Designing a minibinder against a Bacillota ribosomal protein bS18 alanine N-acetyltransferase

The site on this enzyme posed a mixed chemical problem: exposed aromatic rings lay among many glutamates and aspartates. A binder had to cover the rings while finding partners for carboxylates that would otherwise prefer water. The target was the [ribosomal protein bS18]-alanine N-acetyltransferase from Bacillota, and the binder was a helical protein of 75 residues.

Target sequence: MHETTDRVIVRPMTEEDLPQVETIEQESFSMPWSLDAFRSTIAREDTIYMVACEEDEIVGYCGMYVSFDEGEIPNVAVKSTSRNRGTGEKMLAVLLECAAARGVSSVFLEVRESNGAARRLYGKLGFQEAGIRKNFYEKPREHAVIMWKK

Starting binder: DEIERWLRGDDLESAKKAIRYLTQAALRRPLPLRDEILDRIQEIVKAGDAKASRAERIRIYESIEENRDEMQPPR

Predicted complex (target, then binder):
Amino acid sequence: MHETTDRVIVRPMTEEDLPQVETIEQESFSMPWSLDAFRSTIAREDTIYMVACEEDEIVGYCGMYVSFDEGEIPNVAVKSTSRNRGTGEKMLAVLLECAAARGVSSVFLEVRESNGAARRLYGKLGFQEAGIRKNFYEKPREHAVIMWKK
Amino acid sequence: DEIERWLRGDDLESAKKAIRYLTQAALRRPLPLRDEILDRIQEIVKAGDAKASRAERIRIYESIEENRDEMQPPR
Repeated sequence: MHETTDRVIVRPMTEEDLPQVETIEQESFSMPWSLDAFRSTIAREDTIYMVACEEDEIVGYCGMYVSFDEGEIPNVAVKSTSRNRGTGEKMLAVLLECAAARGVSSVFLEVRESNGAARRLYGKLGFQEAGIRKNFYEKPREHAVIMWKK
Repeated sequence: DEIERWLRGDDLESAKKAIRYLTQAALRRPLPLRDEILDRIQEIVKAGDAKASRAERIRIYESIEENRDEMQPPR
């Protein structure tokens, strides 16, 4: 009961991961990134992308674009069957550690105003609300809460 | 108009704010435009000169506006 995340390994995303990442992406978002978009993203020197794995299964992923000393997280997804087991927290903690090692001192993200679970998770990780971006999301149209962590 | 005032910033904090906006807008574009914009942003960041990058920030913003019908919603 207490060890559900002990077998979760967080590591850098690779091209071999992309088919499973794309499947989770298509299940998670109404406008998913393409496999080519992920491939080009992980090849960039200004990104950090991580997967959460249980053995050979990808159960979540997240990533960050880095500019100056700032990071911006465009993607966080956990398989629906793996949610509420601490996977999101574990992989984001590792992502943030890697970012800090590269000199990132503050991190921003956007999240749907209605996404209370994600907002609580980010709050637990030290993010604070920093503003609203009106009608930022589509399908449905919705405001984004901007959150930041320093 | 608000975006233009934002993009006119001459200090590092204004540049960071503009680049954050442009990065998010770029991530909403389909390939290859997304990668072209992101590459241009990275060139601005590597140059490190907020004033020298203003014209390029405006050009990137205009490219996004010209292609707004092809935008994907953010994640």

All structures and binding outcomes described here were predicted by computation, and none was measured. Each step made substitutions in the best binder so far, called the reference, and was judged against it.

1. Leucine 31 to proline with valine 45 to glutamate was predicted to weaken binding greatly. In the starting binder, Leu31 lay in a loop against the target's Asp36, and Val45 in helix 3 rested on the target's Ser67 and Phe68. The variant could not be placed reliably. Proline may have distorted the loop, or the added charge may have suited the acidic surface poorly.

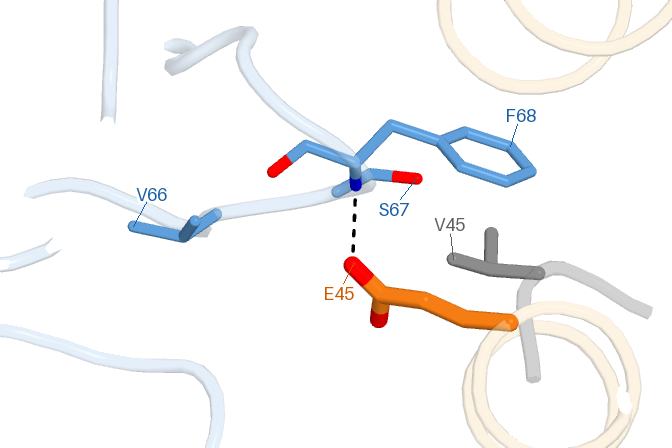
Valine 45 to glutamate, with the old side chain in gray, the new one in orange and the target's Val66, Ser67 and Phe68 in blue. These views use one predicted model apiece and draw its polar contacts as dashes; some don't hold up in repeat predictions, and the text doesn't count them.

2. Aspartate 35 to glycine with aspartate 39 to tyrosine sharply decreased predicted affinity. From helix 3, Asp35 had hydrogen-bonded to the target's Ser40, and Asp39 had formed a salt bridge with the target's Arg44. No dependable binding mode emerged, plausibly because both polar partners were removed while glycine also loosened the helix.

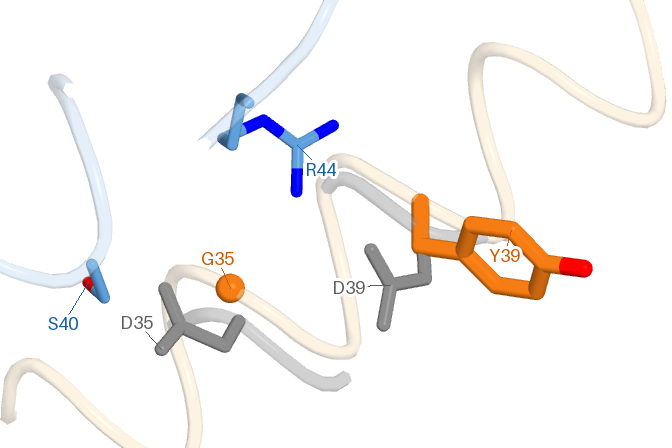
Aspartate 35 to glycine and aspartate 39 to tyrosine, laid onto the earlier design's pose beside the target's Ser40 and Arg44.

3. Glutamine 24 to tyrosine was predicted to be severely damaging. This helix 2 glutamine had hydrogen-bonded to the target's Glu72 and Glu110 and touched its Phe136. With tyrosine, the binder's position became uncertain, suggesting that a rigid ring fitted badly where a flexible polar chain had reached the carboxylates.

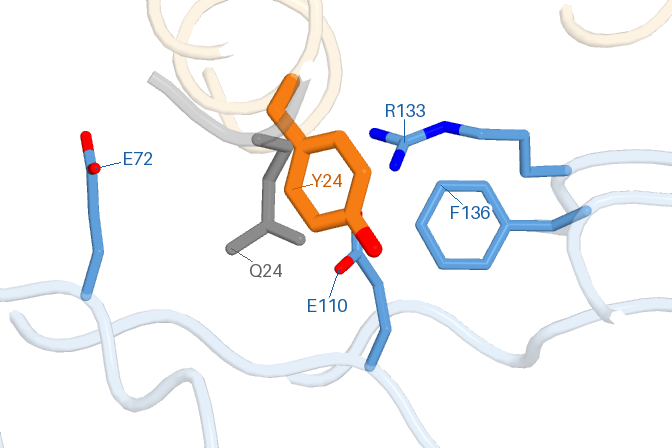
Glutamine 24 to tyrosine among the target's Glu72, Glu110, Arg133 and Phe136.

4. Threonine 23 to arginine greatly increased predicted affinity, and the variant became the reference. From helix 2, threonine had only grazed the target's Tyr65 and Glu72. Arginine lay against that tyrosine, formed a salt bridge with that glutamate and hydrogen-bonded to the target's Ser67. Its length probably mattered along with its charge, letting one side chain cover a ring and reach a carboxylate. Elsewhere, the binder's Glu13 no longer sat near the like charge of the target's Glu70.

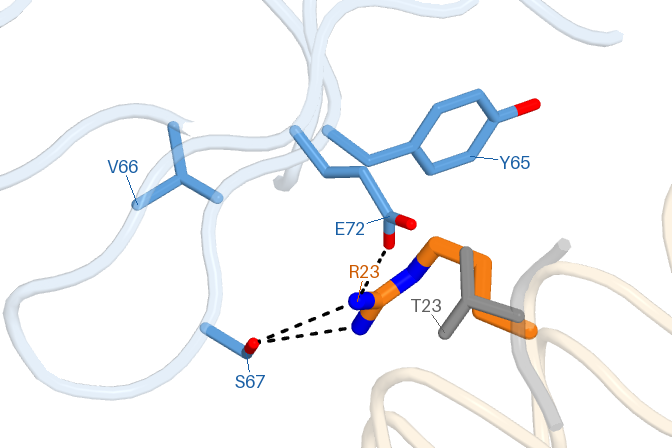
Threonine 23 to arginine beside the target's Tyr65, Val66, Ser67 and Glu72.

5. Alanine 15 to leucine with glutamine 42 to leucine was predicted to strengthen binding, and both were carried forward. Ala15 in helix 2 had made no lasting contact, whereas leucine reached the target's Phe68. In helix 3, Leu42 kept glutamine's contact with the target's Asp46 and extended it to the neighbouring Glu45, which also gained a salt bridge from the binder's Lys46. Broader packing probably helped, although the binder's Ile19 left the phenylalanine and neither substitution was tested alone.

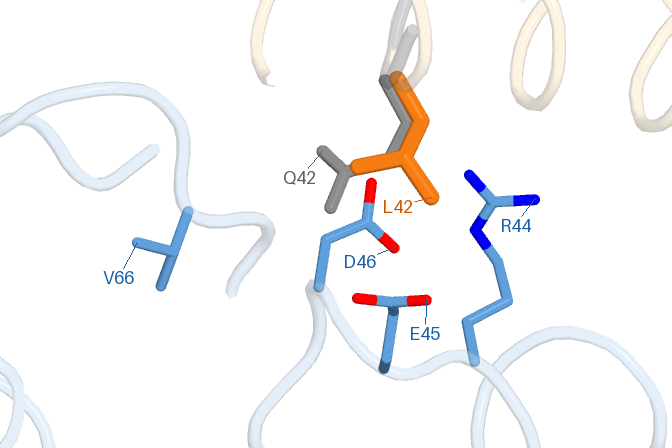
Glutamine 42 to leucine near the target's Arg44, Glu45, Asp46 and Val66.

6. Leucine 31 to histidine with arginine 34 to isoleucine caused a large decrease in predicted affinity. Leu31 had covered the target's Asp36 and Ala37, while Arg34 in helix 3 had hydrogen-bonded to the target's Ser40, Thr41 and Ala37 backbone. Isoleucine's side chain cannot make those bonds, a likely cost, but the variant gave no trustworthy complex and histidine may have contributed.

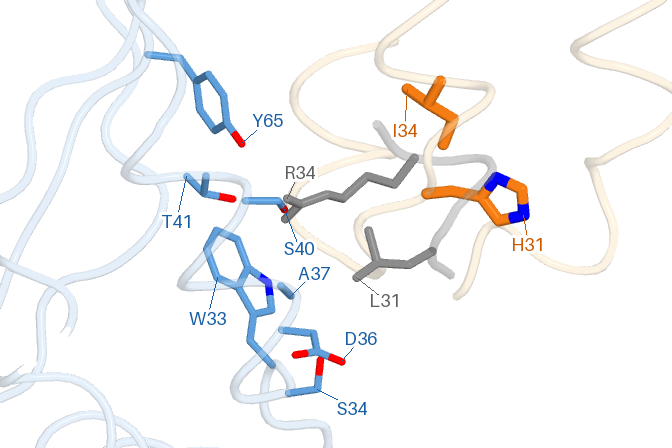
Arginine 34 to isoleucine and leucine 31 to histidine near the target's Asp36, Ala37, Ser40 and Thr41.

7. Aspartate 69 to glycine was predicted to be tolerated, with no clear gain, so the reference stood. This position in the binder's helix 4 had no persistent target contact before or after.

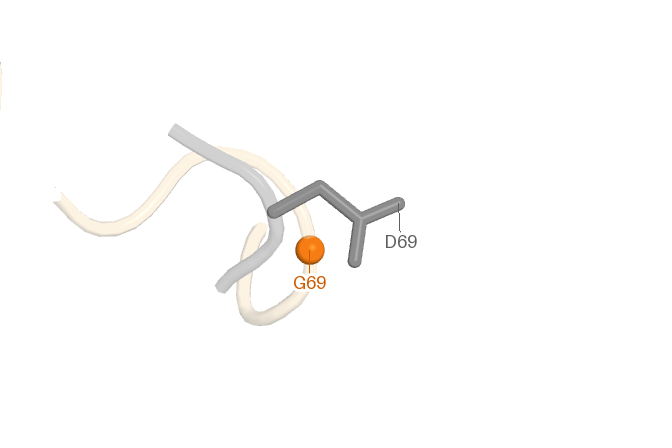
Aspartate 69 to glycine, with no target residue close enough to draw.

8. Arginine 23 to glycine with leucine 42 to arginine was predicted to weaken binding severely. Gly23 only brushed the target's Tyr65 and gave up the bonds to its Ser67 and Glu72. Arg42 traded leucine's packing for a salt bridge with the target's Glu45. Given step 4, losing Arg23 probably explained much of the decline.

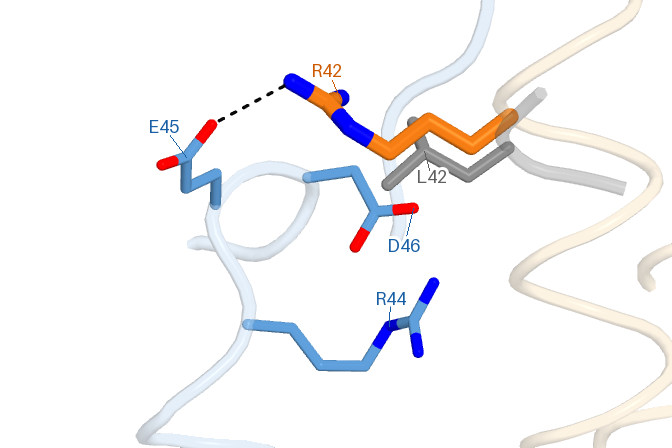
Leucine 42 to arginine beside the target's Arg44, Glu45 and Asp46.

9. Glutamine 72 to threonine left predicted affinity essentially unchanged and was not kept. Neither residue, in the binder's terminal loop, engaged the target consistently in this comparison.

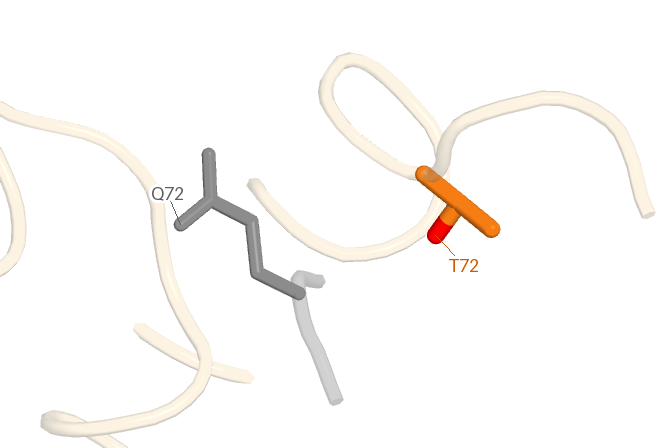
Glutamine 72 to threonine, with the old binder laid onto the new pose and no target residue near enough to show.

10. Proline 32 to glutamate was predicted to be neutral, and the reference was retained. Neither side chain at this helix 3 position held a target contact, which may be why the extra negative charge was tolerated.

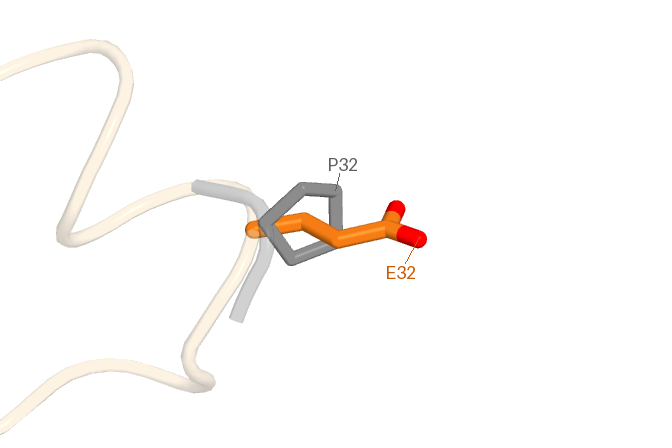
Proline 32 to glutamate, with no target residue within drawing range.

11. Glutamine 24 to arginine made little difference to predicted affinity and was not adopted. A hydrogen bond to the target's Glu110 became a salt bridge, but the arginine also pressed against the target's positively charged Arg133. Attraction and repulsion may have cancelled, while flexibility let arginine fit where tyrosine apparently could not.

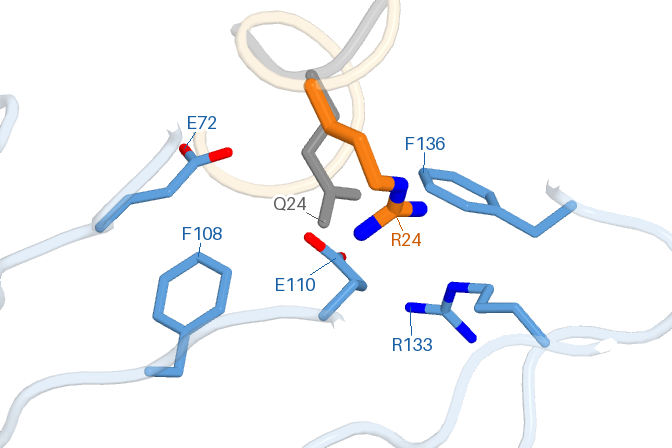
Glutamine 24 to arginine among the target's Glu72, Phe108, Glu110, Arg133 and Phe136.

12. Arginine 34 to alanine with valine 45 to isoleucine was predicted to be highly damaging. Ile45 preserved valine's packing against the target's Ser67 and Phe68, whereas Ala34 lost hold of the target's Ala37, Ser40 and Thr41. As in step 6, the missing arginine was the likelier cause, though its effect was not isolated.

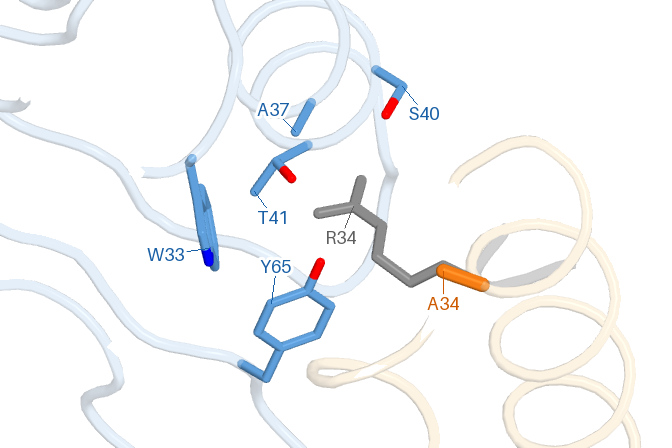
Arginine 34 to alanine near the target's Trp33, Ala37, Ser40, Thr41 and Tyr65.

13. With leucine 38 to tyrosine and leucine 42 to arginine, predicted affinity decreased steeply. Tyr38 in helix 3 kept both the backbone hydrogen bond to the target's Arg44 and the contact with its Tyr65, and Arg42 added a salt bridge to the target's Glu45. Those contacts did not explain the result. The larger side chains may have displaced neighbours, since the binder's Leu27 and Arg34 lost the target's Tyr65 and Ala37, respectively.

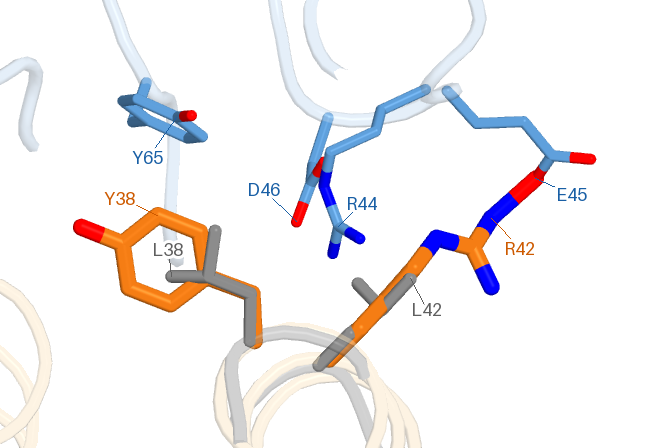
Leucine 42 to arginine and leucine 38 to tyrosine beside the target's Arg44, Glu45, Asp46 and Tyr65.

14. Glutamate 4 to aspartate with arginine 29 to leucine was predicted to be advantageous, and both entered the reference. Neither position 4 in helix 1 nor position 29 in a loop made steady contact with the target, before or after. The interface therefore offered no explanation, though an effect on the binder's own fold was possible.

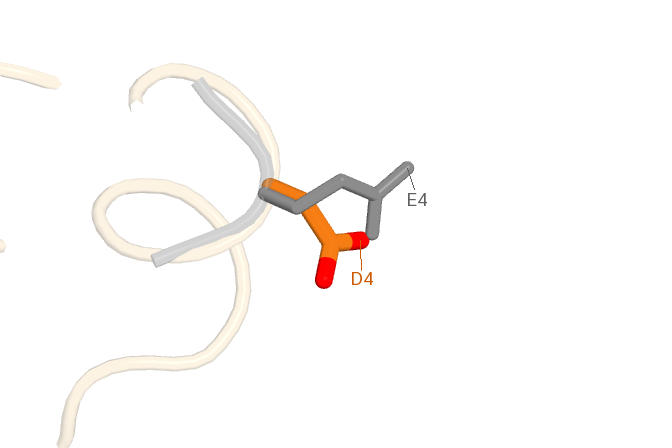
Glutamate 4 to aspartate, with no target residue close enough to appear.

15. Valine 45 to glutamate with arginine 75 to methionine decreased predicted affinity. The binder's Glu45 gained hydrogen bonds to the target's Ser67 and Phe68 backbone but approached its negatively charged Asp46. At the binder's terminus, Met75 still touched the target's Phe29 and Trp33, yet lacked arginine's salt bridge to the target's Glu25 and hydrogen bond to its Pro74 backbone. Either change in charge could have been responsible.

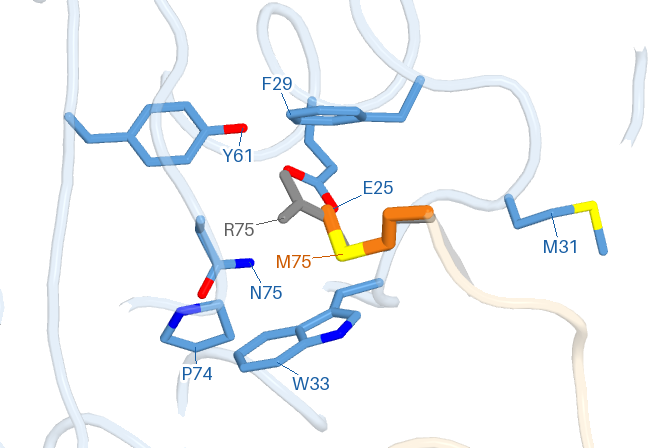
Arginine 75 to methionine among the target's Glu25, Phe29, Trp33, Pro74 and Asn75.

16. Leucine 31 to tyrosine with aspartate 39 to serine was predicted to weaken binding. Tyr31 spread from the target's Asp36 onto its Ser40, which lost its hydrogen bonds with the binder's Arg34 and Asp35. Ser39 offered the target's Arg44 only a hydrogen bond, though Asp35 took over the salt bridge. The rearranged polar network was apparently a poorer match.

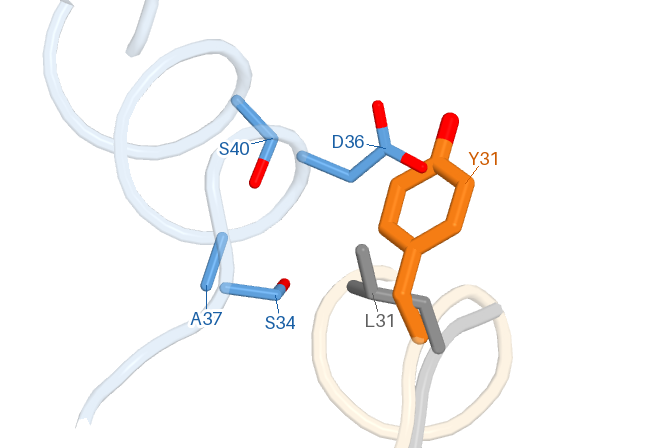
Leucine 31 to tyrosine beside the target's Ser34, Asp36, Ala37 and Ser40.

17. Leucine 31 to valine with valine 45 to glutamate lowered predicted affinity. Val31 stayed on the target's Asp36 and added its Ala37, while the new glutamate hydrogen-bonded to the target's Ser67 and Phe68 backbone. As in step 15, the binder's Lys16 lost its packing against the target's Glu70. The new bonds may not have repaid the cost of stripping water from a carboxylate. This would fit all three variants carrying that glutamate, although each had a second substitution.

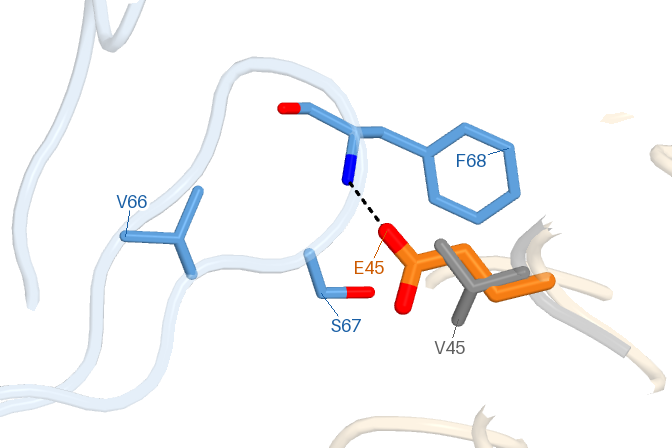
Valine 45 to glutamate against the target's Val66, Ser67 and Phe68.

18. Leucine 27 to isoleucine with leucine 42 to lysine was predicted to be damaging. Ile27 in helix 2 retained leucine's contacts with the target's Trp33 and Tyr65. Lys42 kept the target's Asp46 but left its Glu45, which also lost the salt bridge from the binder's Lys46, and the binder's Arg34 shifted from the target's Ala37 towards its Tyr65. Altered branching or the added charge could have unsettled these neighbours.

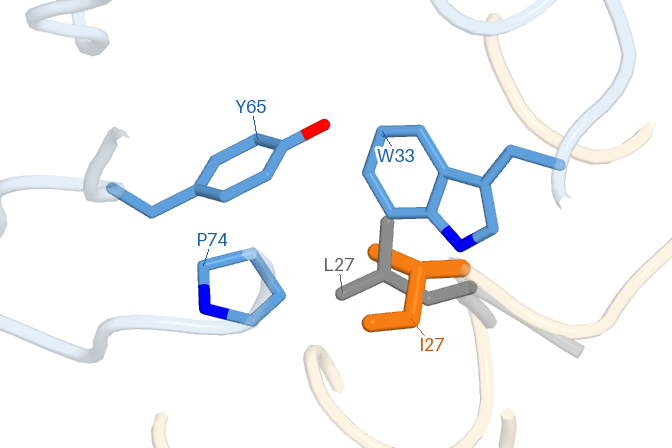
Leucine 27 to isoleucine near the target's Trp33, Tyr65 and Pro74.

19. Leucine 27 to alanine with aspartate 35 to leucine was predicted to weaken binding greatly. Ala27 no longer reached the target's Trp33 and Tyr65, and Leu35 touched the target's Ser40 without aspartate's hydrogen bond. The binder's Arg34 also lost its bonds to the target's Ala37 and Ser40, so both nonpolar and polar losses probably contributed.

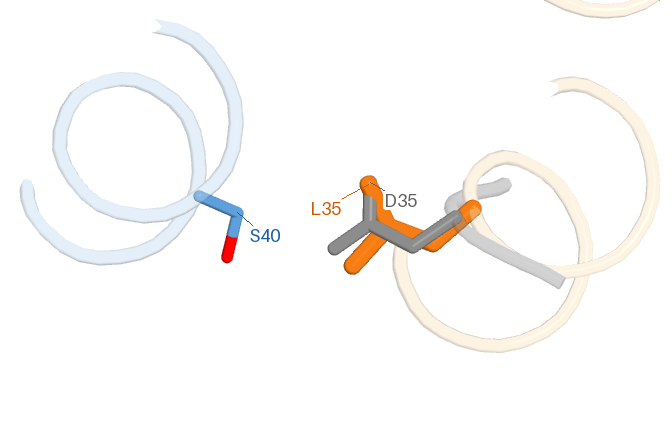
Aspartate 35 to leucine beside the target's Ser40.

The best design was the reference from step 14, which had a confidently modelled interface and far higher predicted affinity than the start. It carried glutamate 4 to aspartate, alanine 15 to leucine, threonine 23 to arginine, arginine 29 to leucine and glutamine 42 to leucine.

Final binder: DEIDRWLRGDDLESLKKAIRYLRQAALRLPLPLRDEILDRILEIVKAGDAKASRAERIRIYESIEENRDEMQPPR

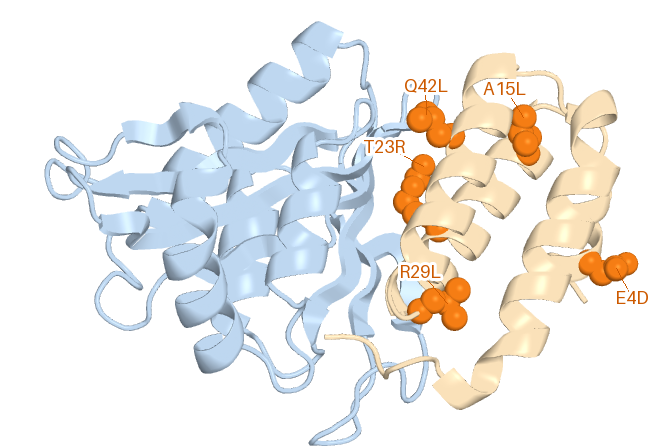
The whole final complex, with the target in pale blue, the binder in pale orange and side chains that differ from the start as orange spheres.

The predictions favored arginines placed where they could combine packing with polar bonds. The clearest case was the binder's Arg23, spanning the target's Tyr65, Ser67 and Glu72. Paired substitutions also supported keeping Arg34 against the target's Ala37, Ser40 and Thr41 and, more tentatively, Arg75 beside the target's Glu25. Around these, the preferred binders had a flexible polar residue at position 24, and aspartates at 35 and 39 facing the target's Ser40 and Arg44.

For packing, the predictions favored aliphatic side chains: Leu15 and Val45 on the target's Phe68, Leu27 on its Trp33 and Tyr65, Leu38 on that same tyrosine, and leucines at 31 and 42. They argued against tyrosine at binder position 24 and, on evidence from pairs, against shortening 23, 27 or 34, placing tyrosine at 31 or 38, or placing glutamate at 45. Positive charge was no general answer to this acidic site, since every variant with arginine or lysine at binder position 42 had lower predicted affinity.